The binder covers a surface of signal recognition particle 19 kDa protein, from a Candidatus Bathyarchaeota archaeon, where two helices and their neighbouring loops present a hydrophobic patch bordered by charges. Every structure and outcome here is a model's prediction, not an experimental measurement.

The target sequence is MADRVLKRPGKALIWPVNIDLTKTAGQGRKIRRELCVATPKLQEISRAAESLGLEYEVHKDASRPNSWWDKTGYIIVDKRHNSKRKILEMLASEIKRLRSA

The starting binder, a nanobody numbered sequentially along its chain, is QVQLVESGGGSVQAGGSLRLSCAASGNVSSLRIMGWFRQGPGKEREGVASIIPSYDFTYYTDSVKGRFTISQDNAKNTIYLQMNSLKPEDTAMYFCAGGRGITRGLLAVEGYDYWGRGTQVTVSS

Predicted structure:
């Protein structure tokens, strides 16, 4: 019972590095560079999630364990049977659209 | 203008399956989101499933999760709702809907601009 409360079923943690074209896969990029955006900000990711009608939570000033000095924050998104990769690609594409507007 | 036409409704026994179709015509390129809604006797219209076609992103209300599947055929401007393990409480008029933007969330009636006339689904025990 306790483990199910600590797990986030159907949700994905989205870090800015996951879609950052300036980062390597070893640094945390999770989709192909051509699908990424340069230096995405947490606010851009949350705005993209909002624009797409996704359920999300913003967690500011958090850092990845491998990058504790870089407090980028993250968002949690409800995947609703979609893969994390699809969510990342969708968020990156929406950021590109919003930057061009 | 966009026209939406549903088909595939009918009567089925509990545990059975049905597949609904919704063909879109007119200015379909203006649609950013499509979805299925339902309205049971004496109830308000509620969202069932939606899809953002450009990303093939799907979203479901909790009561149909794991039983219903929304999908699309972009070449035919058509979305589908595969309904499995049907229950009597799924009995409703099912409506196809389309929206030009995503302004009120993925399953909110108020976020959709175009509506079909509906197709009846009846699930008997």
């Amino acid at each position: 019972m306790a483990d199910r409360v600590l797990k986030r079923p159907g949700k994905a943690l989205i870090w800015p590095v996951n879609i950052d074209l300036t980062k390597t896969a070893g640094q945390g990029r999770k989709i192909r560079r051509e699908l990424c955006v340069a230096t995405p900000k947490l606010q851009e990711i949350s705005r993209a999630a909002e624009s797409l009608g996704l359920e999300y939570e913003v967690h500011k000033d958090a850092s990845r364990p491998n990058s504790w000095w870089d407090k980028t924050g993250y968002i949690i998104v409800d995947k609703r049977h979609n893969s994390k990769r699809k969510i990342l690609e969708m968020l990156a594409s929406e950021i590109k659209r919003l930057r061009s507007a | 203008q966009v026209q939406l036409v549903e088909s595939g409704g009918g009567s089925v026994q509990a545990g059975g399956s049905l597949r609904l179709s919704c063909a879109a015509s007119g200015n379909v390129s203006s649609l950013r989101i499509m979805g299925w809604f339902r309205q049971g006797p004496g109830k308000e219209r509620e969202g069932v499933a939606s899809i953002i076609p450009s990303y093939d992103f799907t979203y479901y209300t909790d009561s149909v999760k794991g039983r219903f599947t929304i999908s699309q055929d972009n070449a035919k401007n058509t979305i589908y709702l595969q309904m499995n393990s049907l229950k009597p409480e799924d009995t409703a008029m099912y409506f196809c809907a389309g929206g030009r933007g995503i302004t009120r969330g993925l399953l909110a009636v108020e976020g959709y601009d175009y509506w079909g006339r509906g197709t009846q689904v009846t699930v008997s025990s």

Its CDR2 loop lies across target Leu52, Leu54 and Met90, with CDR1 and CDR3 alongside. Each variant makes substitutions in the binder and is compared with the parent, the best design so far.

Could T58I/Y59G boost affinity for the target? No, predicted binding stays about level, and the parent is kept. Ile58 preserves the backbone hydrogen bond to target Asn82, which needs no particular side chain. Gly59 gives up tyrosine's packing and hydrogen bond with target Arg80, suggesting these are dispensable.

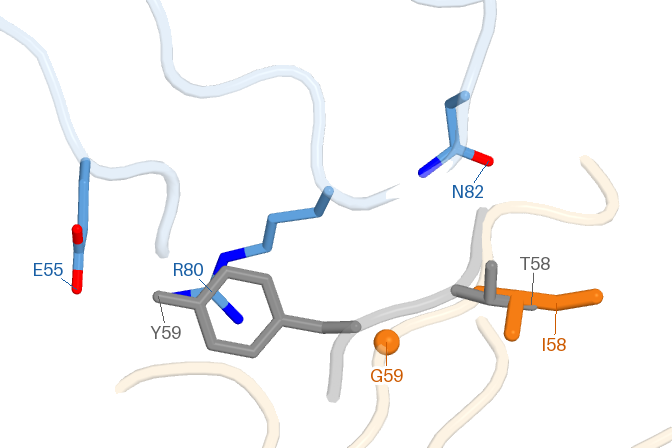
T58I/Y59G near target Arg80 and Asn82, with old side chains gray, new ones orange and target residues blue. Each close-up shows one of several predicted models, with close polar atoms joined by dashes; a bond that most other predictions lack is treated as absent in the text.

How does Y55K/L106F compare with the parent? Its predicted affinity falls far short, and the model cannot place it reliably. Tyr55 lies against target Leu52, Met90 and Ser93, and Leu106 against target Gly53. Lysine may suit that largely greasy surface poorly, or phenylalanine may crowd the glycine.

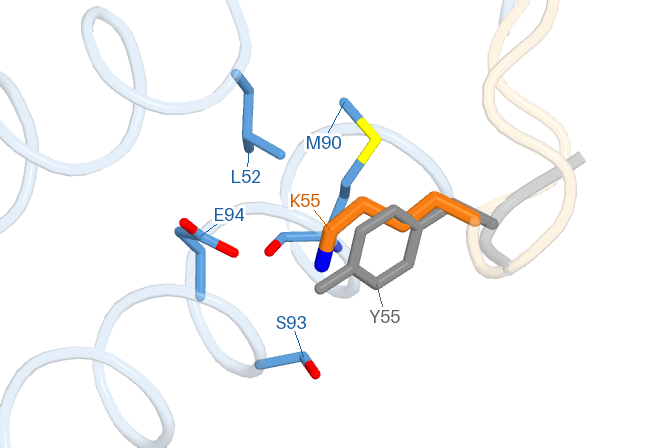
Y55K, laid onto the parent's pose, with target Leu52, Met90 and Ser93.

What does F57M/L106T do to complex formation? It is predicted to be strongly disfavoured, with no dependable arrangement. Phe57 nestles among target Leu54, Asn82, Ile87 and Met90, where flexible methionine may be a poor stand-in for a rigid ring. Shortening residue 106 could also contribute.

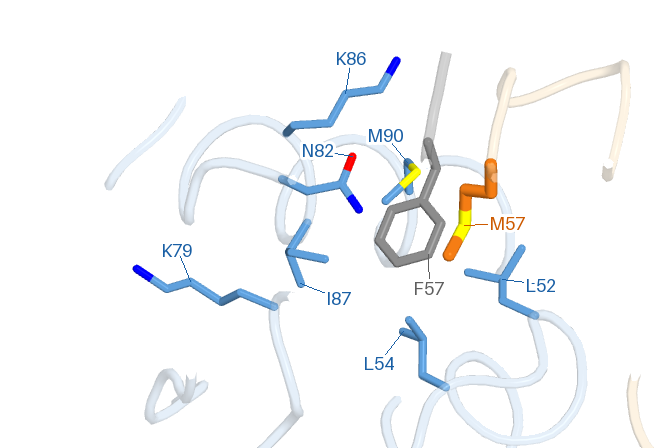
F57M with target Leu54, Asn82, Ile87 and Met90.

What's the likely effect of D56E/F57W? A large predicted loss in binding, leaving the docking uncertain. Asp56 bonds to target Lys86 through its backbone, as glutamate could in principle. Tryptophan may be too bulky for the site of Phe57, though neither substitution is tested alone.

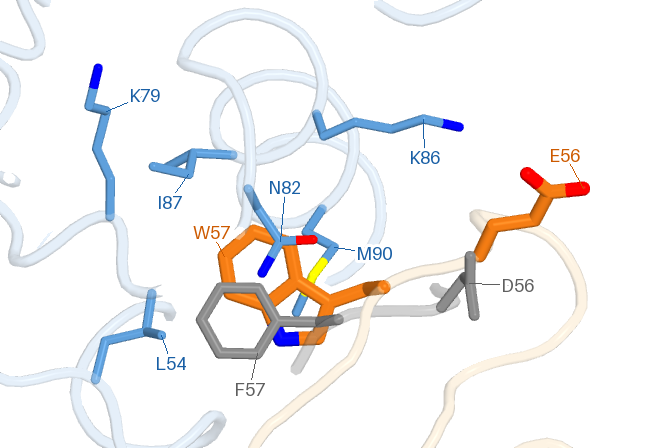
D56E/F57W with target Leu54, Lys86, Ile87 and Met90.

Is binding lost with R32G/Y55V? Yes, predicted binding declines steeply, and no convincing complex emerges. Glycine cannot make Arg32's salt bridge to target Glu94, and valine offers target Met90 much less surface than tyrosine. Either loss could be responsible.

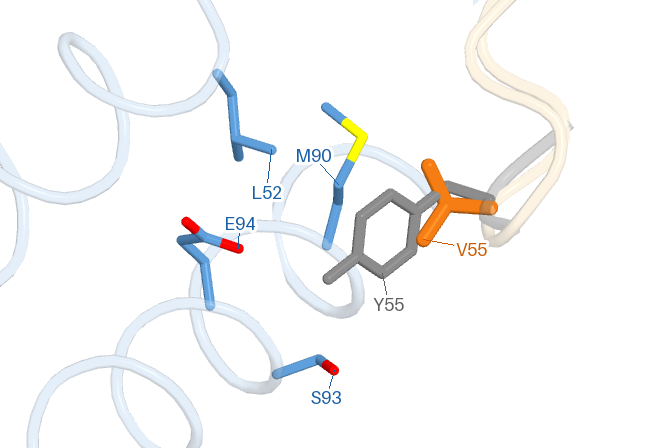
Y55V, laid onto the parent's pose, with target Leu52, Met90, Ser93 and Glu94.

Does F57I/T58N make the association less stable? Yes, it is predicted to be far less stable, with the binder's position unresolved. Isoleucine is hydrophobic but branched, so it may not reproduce the ring's fit against target Leu54 and Met90. Asn58 might also disturb the loop beside target Asn82.

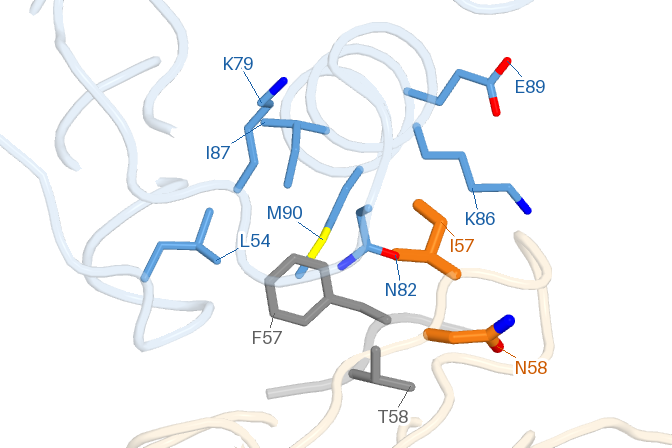
F57I/T58N with target Leu54, Asn82, Ile87 and Met90.

Could S54K/F57Y boost affinity? Yes, it is predicted to, and this variant becomes the parent. Tyr57 keeps the ring's contacts and adds packing against target Lys86, while Lys54 grazes target Ser93, where serine had no steady partner. A hydroxyl may suit the patch's polar rim, but the credit cannot be divided.

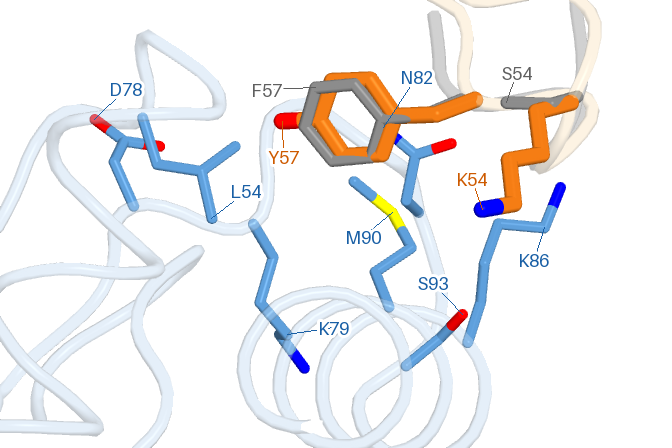
S54K/F57Y with target Leu54, Asn82, Lys86, Met90 and Ser93.

How does Y55I/Y57G measure up to the parent? Predicted affinity is far lower, and no trustworthy placement is found. Both rings that cover target Met90 disappear, along with the hydrogen bond that Tyr55 now makes to target Ser93. Too little hydrophobic contact probably remains.

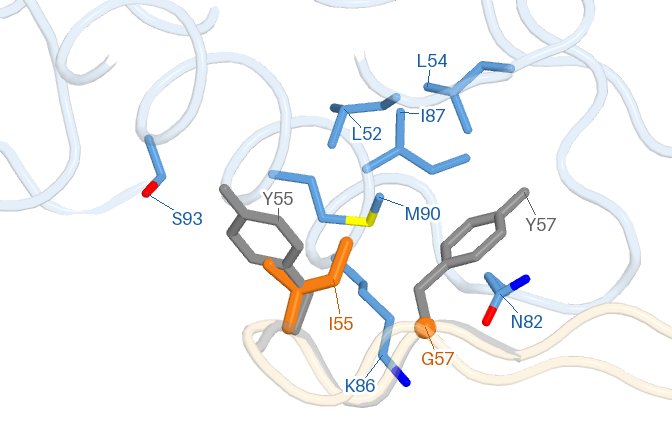
Y55I/Y57G, laid onto the parent's pose, with target Leu52, Leu54, Met90 and Ser93.

What does Y55F do to complex formation? It is predicted to leave it essentially unaffected, so the parent stays. Phe55 still rests on target Met90 and Ser93, trading contact with Leu52 for Glu89. The hydrogen bond to Ser93 goes, which suggests the hydroxyl matters little.

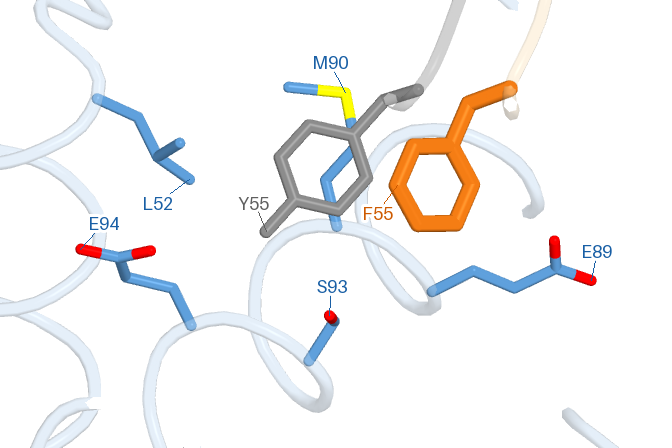
Y55F with target Leu52, Glu89, Met90 and Ser93.

What's the likely effect of Y55F/G101E? A predicted gain in binding, and both substitutions carry forward. Phe55 packs as it does on its own, while Glu101 forms a salt bridge with target Arg97 where glycine had no steady contact. Binder Arg32 now packs against Arg97 too, and Tyr59 loses its hydrogen bond to target Arg80. Since Y55F alone is neutral, the glutamate probably supplies the gain, perhaps by offsetting the neighbouring positive charges.

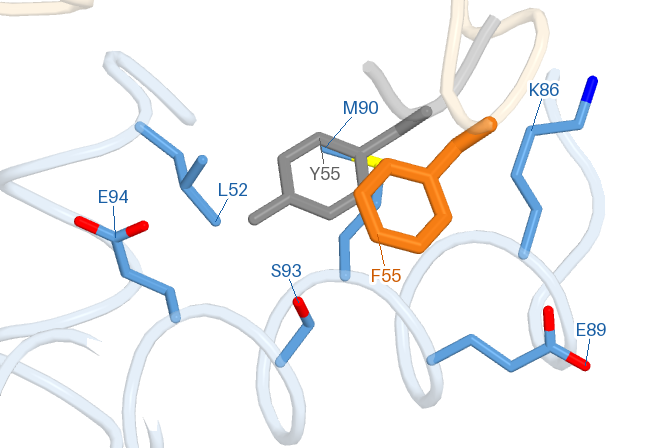
Y55F with target Leu52, Glu89, Met90 and Ser93.

Is binding lost with T58Q/I102H? Yes, predicted binding declines. Gln58 keeps the backbone bond to target Asn82, and His102 packs on target Leu52 as isoleucine does, adding a hydrogen bond to its backbone. Binder Thr103 meets target Ser51, and a hydrogen bond to target Arg80 passes from Tyr60 to Tyr59. These contacts do not explain the decline.

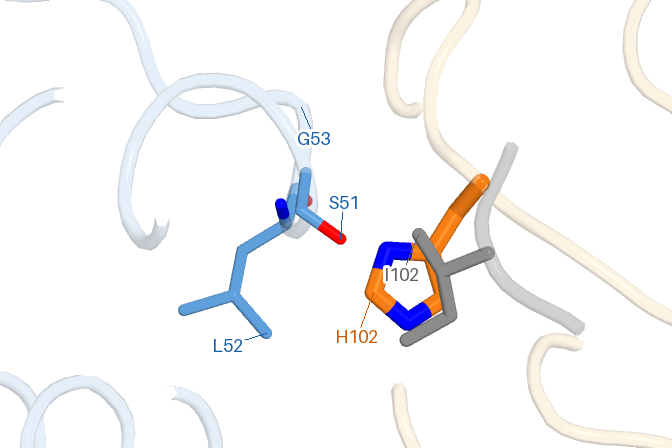
I102H with target Ser51, Leu52 and Gly53.

Does R32L/T58L make the association less stable? Yes, predicted stability drops sharply, and the model settles on no clear complex. Leu32 cannot pair with target Glu94 as arginine does. Position 58 has tolerated isoleucine, so the missing charge is the likelier cause, though it is not isolated.

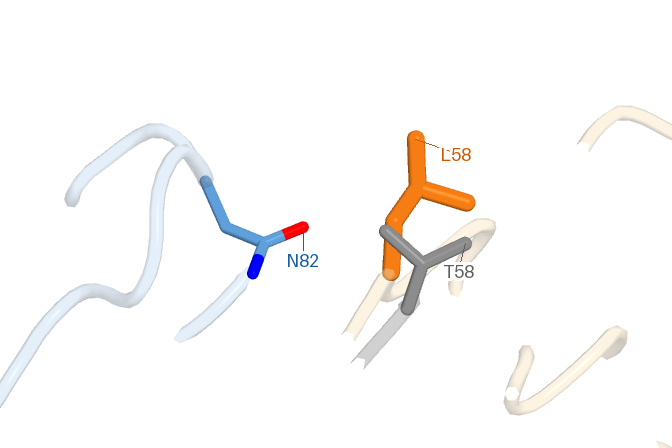
T58L with target Asn82.

Could Y57L/G105L boost affinity? No, predicted binding falls heavily, without a credible docking. Leu57 removes the ring from target Leu54, Asn82, Lys86 and Met90. Leu105 adds bulk where glycine just brushes target Gly53, possibly obstructing a close approach.

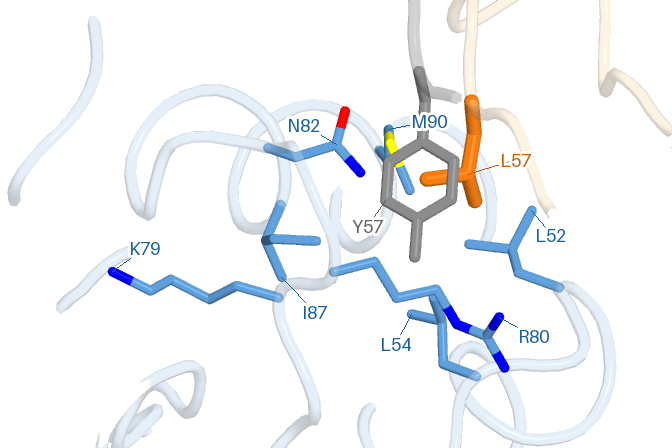
Y57L with target Leu54, Asn82, Ile87 and Met90.

How does L106Q compare with the parent? It outperforms it in predicted affinity and takes its place. Leucine only skims target Leu52 and Gly53, whereas glutamine hydrogen-bonds to the Leu52 backbone and packs on Gly53. Binder Gly105 also gains a backbone-to-backbone bond with Gly53. Satisfying this exposed target backbone seems to outweigh the lost contacts of Phe55 with target Glu89 and Tyr60 with target Arg80.

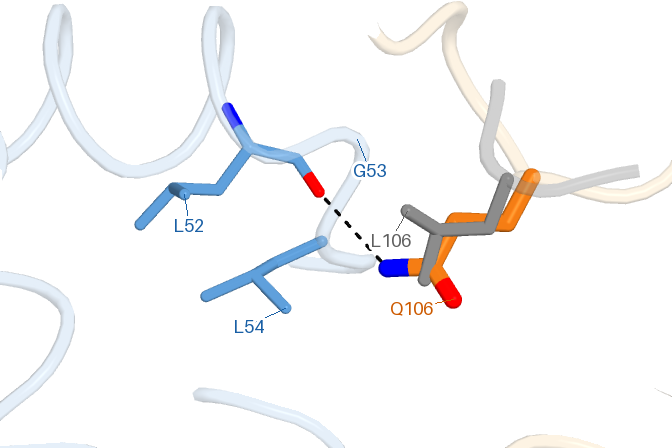
L106Q with target Leu52, Gly53 and Leu54.

What does R104F do to complex formation? It is predicted to be disfavoured. Arg104 forms a salt bridge with target Glu50, while phenylalanine finds no lasting partner, and Gly105 loses its bond to target Gly53. The charge pair probably helps hold CDR3 in place.

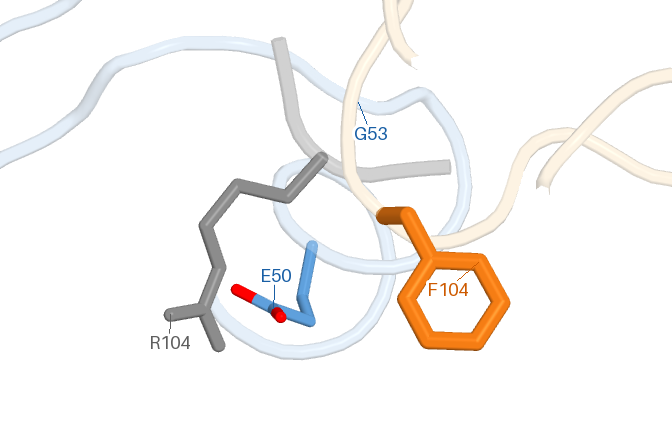
R104F with target Glu50 and Gly53.

What's the likely effect of Q106P? A large predicted loss in binding. Proline cannot donate glutamine's hydrogen bond to target Leu52 and only grazes Gly53. Gly105's backbone bond also goes, perhaps because proline constrains the loop. A new bond from binder Tyr59 to the Leu52 backbone apparently fails to compensate.

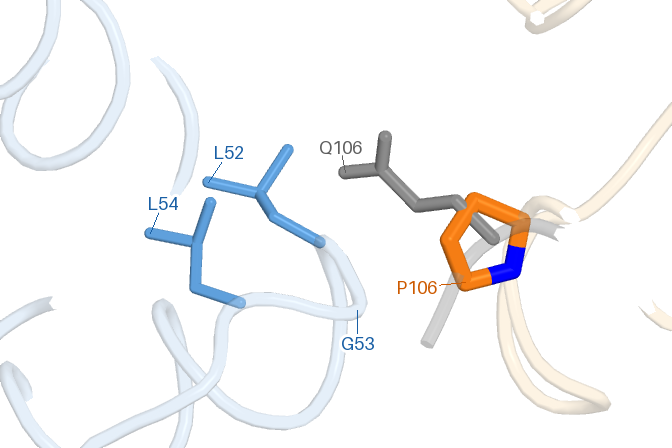
Q106P with target Leu52, Gly53 and Leu54.

Is binding lost with F55W/T58Y? Yes, predicted binding weakens. Trp55 keeps contact with target Met90 and Ser93 and reaches Glu89, but Tyr58 loses the backbone bond to target Asn82, only brushing it and Arg80. That loss may be the cause, though either bulky ring could shift CDR2.

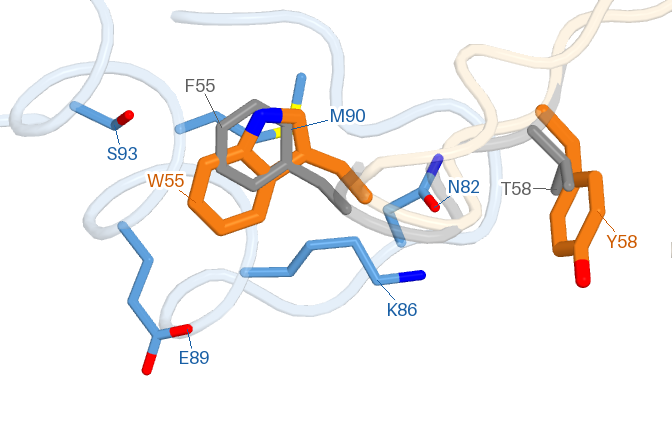
F55W/T58Y with target Asn82, Glu89, Met90 and Ser93.

The best design carries S54K/Y55F/F57Y/G101E/L106Q. It is predicted to bind far better than the start, with a confidently modelled interface in which Lys54 hydrogen-bonds to target Ser93.

Its sequence is QVQLVESGGGSVQAGGSLRLSCAASGNVSSLRIMGWFRQGPGKEREGVASIIPKFDYTYYTDSVKGRFTISQDNAKNTIYLQMNSLKPEDTAMYFCAGGREITRGQLAVEGYDYWGRGTQVTVSS

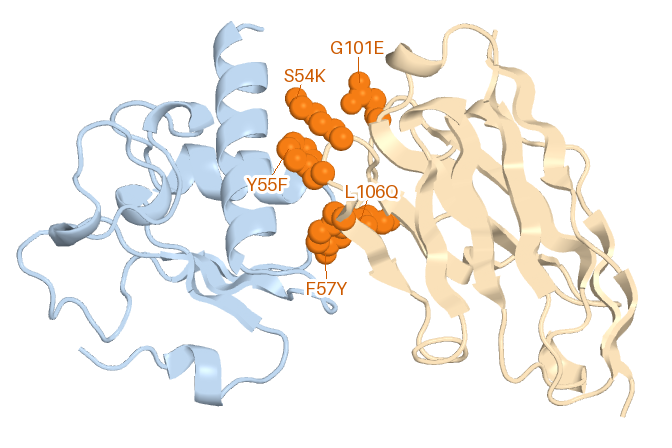
The final complex, target pale blue and binder pale orange, with side chains that differ from the start as orange spheres.

For this target, the predictions favor phenylalanine or tyrosine at binder positions 55 and 57, covering target Met90 and its neighbours. They favor arginines at 32 and 104, facing target Glu94 and Glu50, and glutamine at 106 beside Gly105, bonding to the backbone of target Leu52 and Gly53. Glutamate at 101 appears helpful, although its salt bridge to target Arg97 is not among the final model's contacts. Positions 56 and 58 contribute backbone bonds to target Lys86 and Asn82, while the side chain at 59 seems optional.

The predictions argue against proline at 106 and phenylalanine at 104. They also discourage non-aromatic residues or tryptophan at 55 and 57, and removing Arg32, though that evidence comes only from paired substitutions.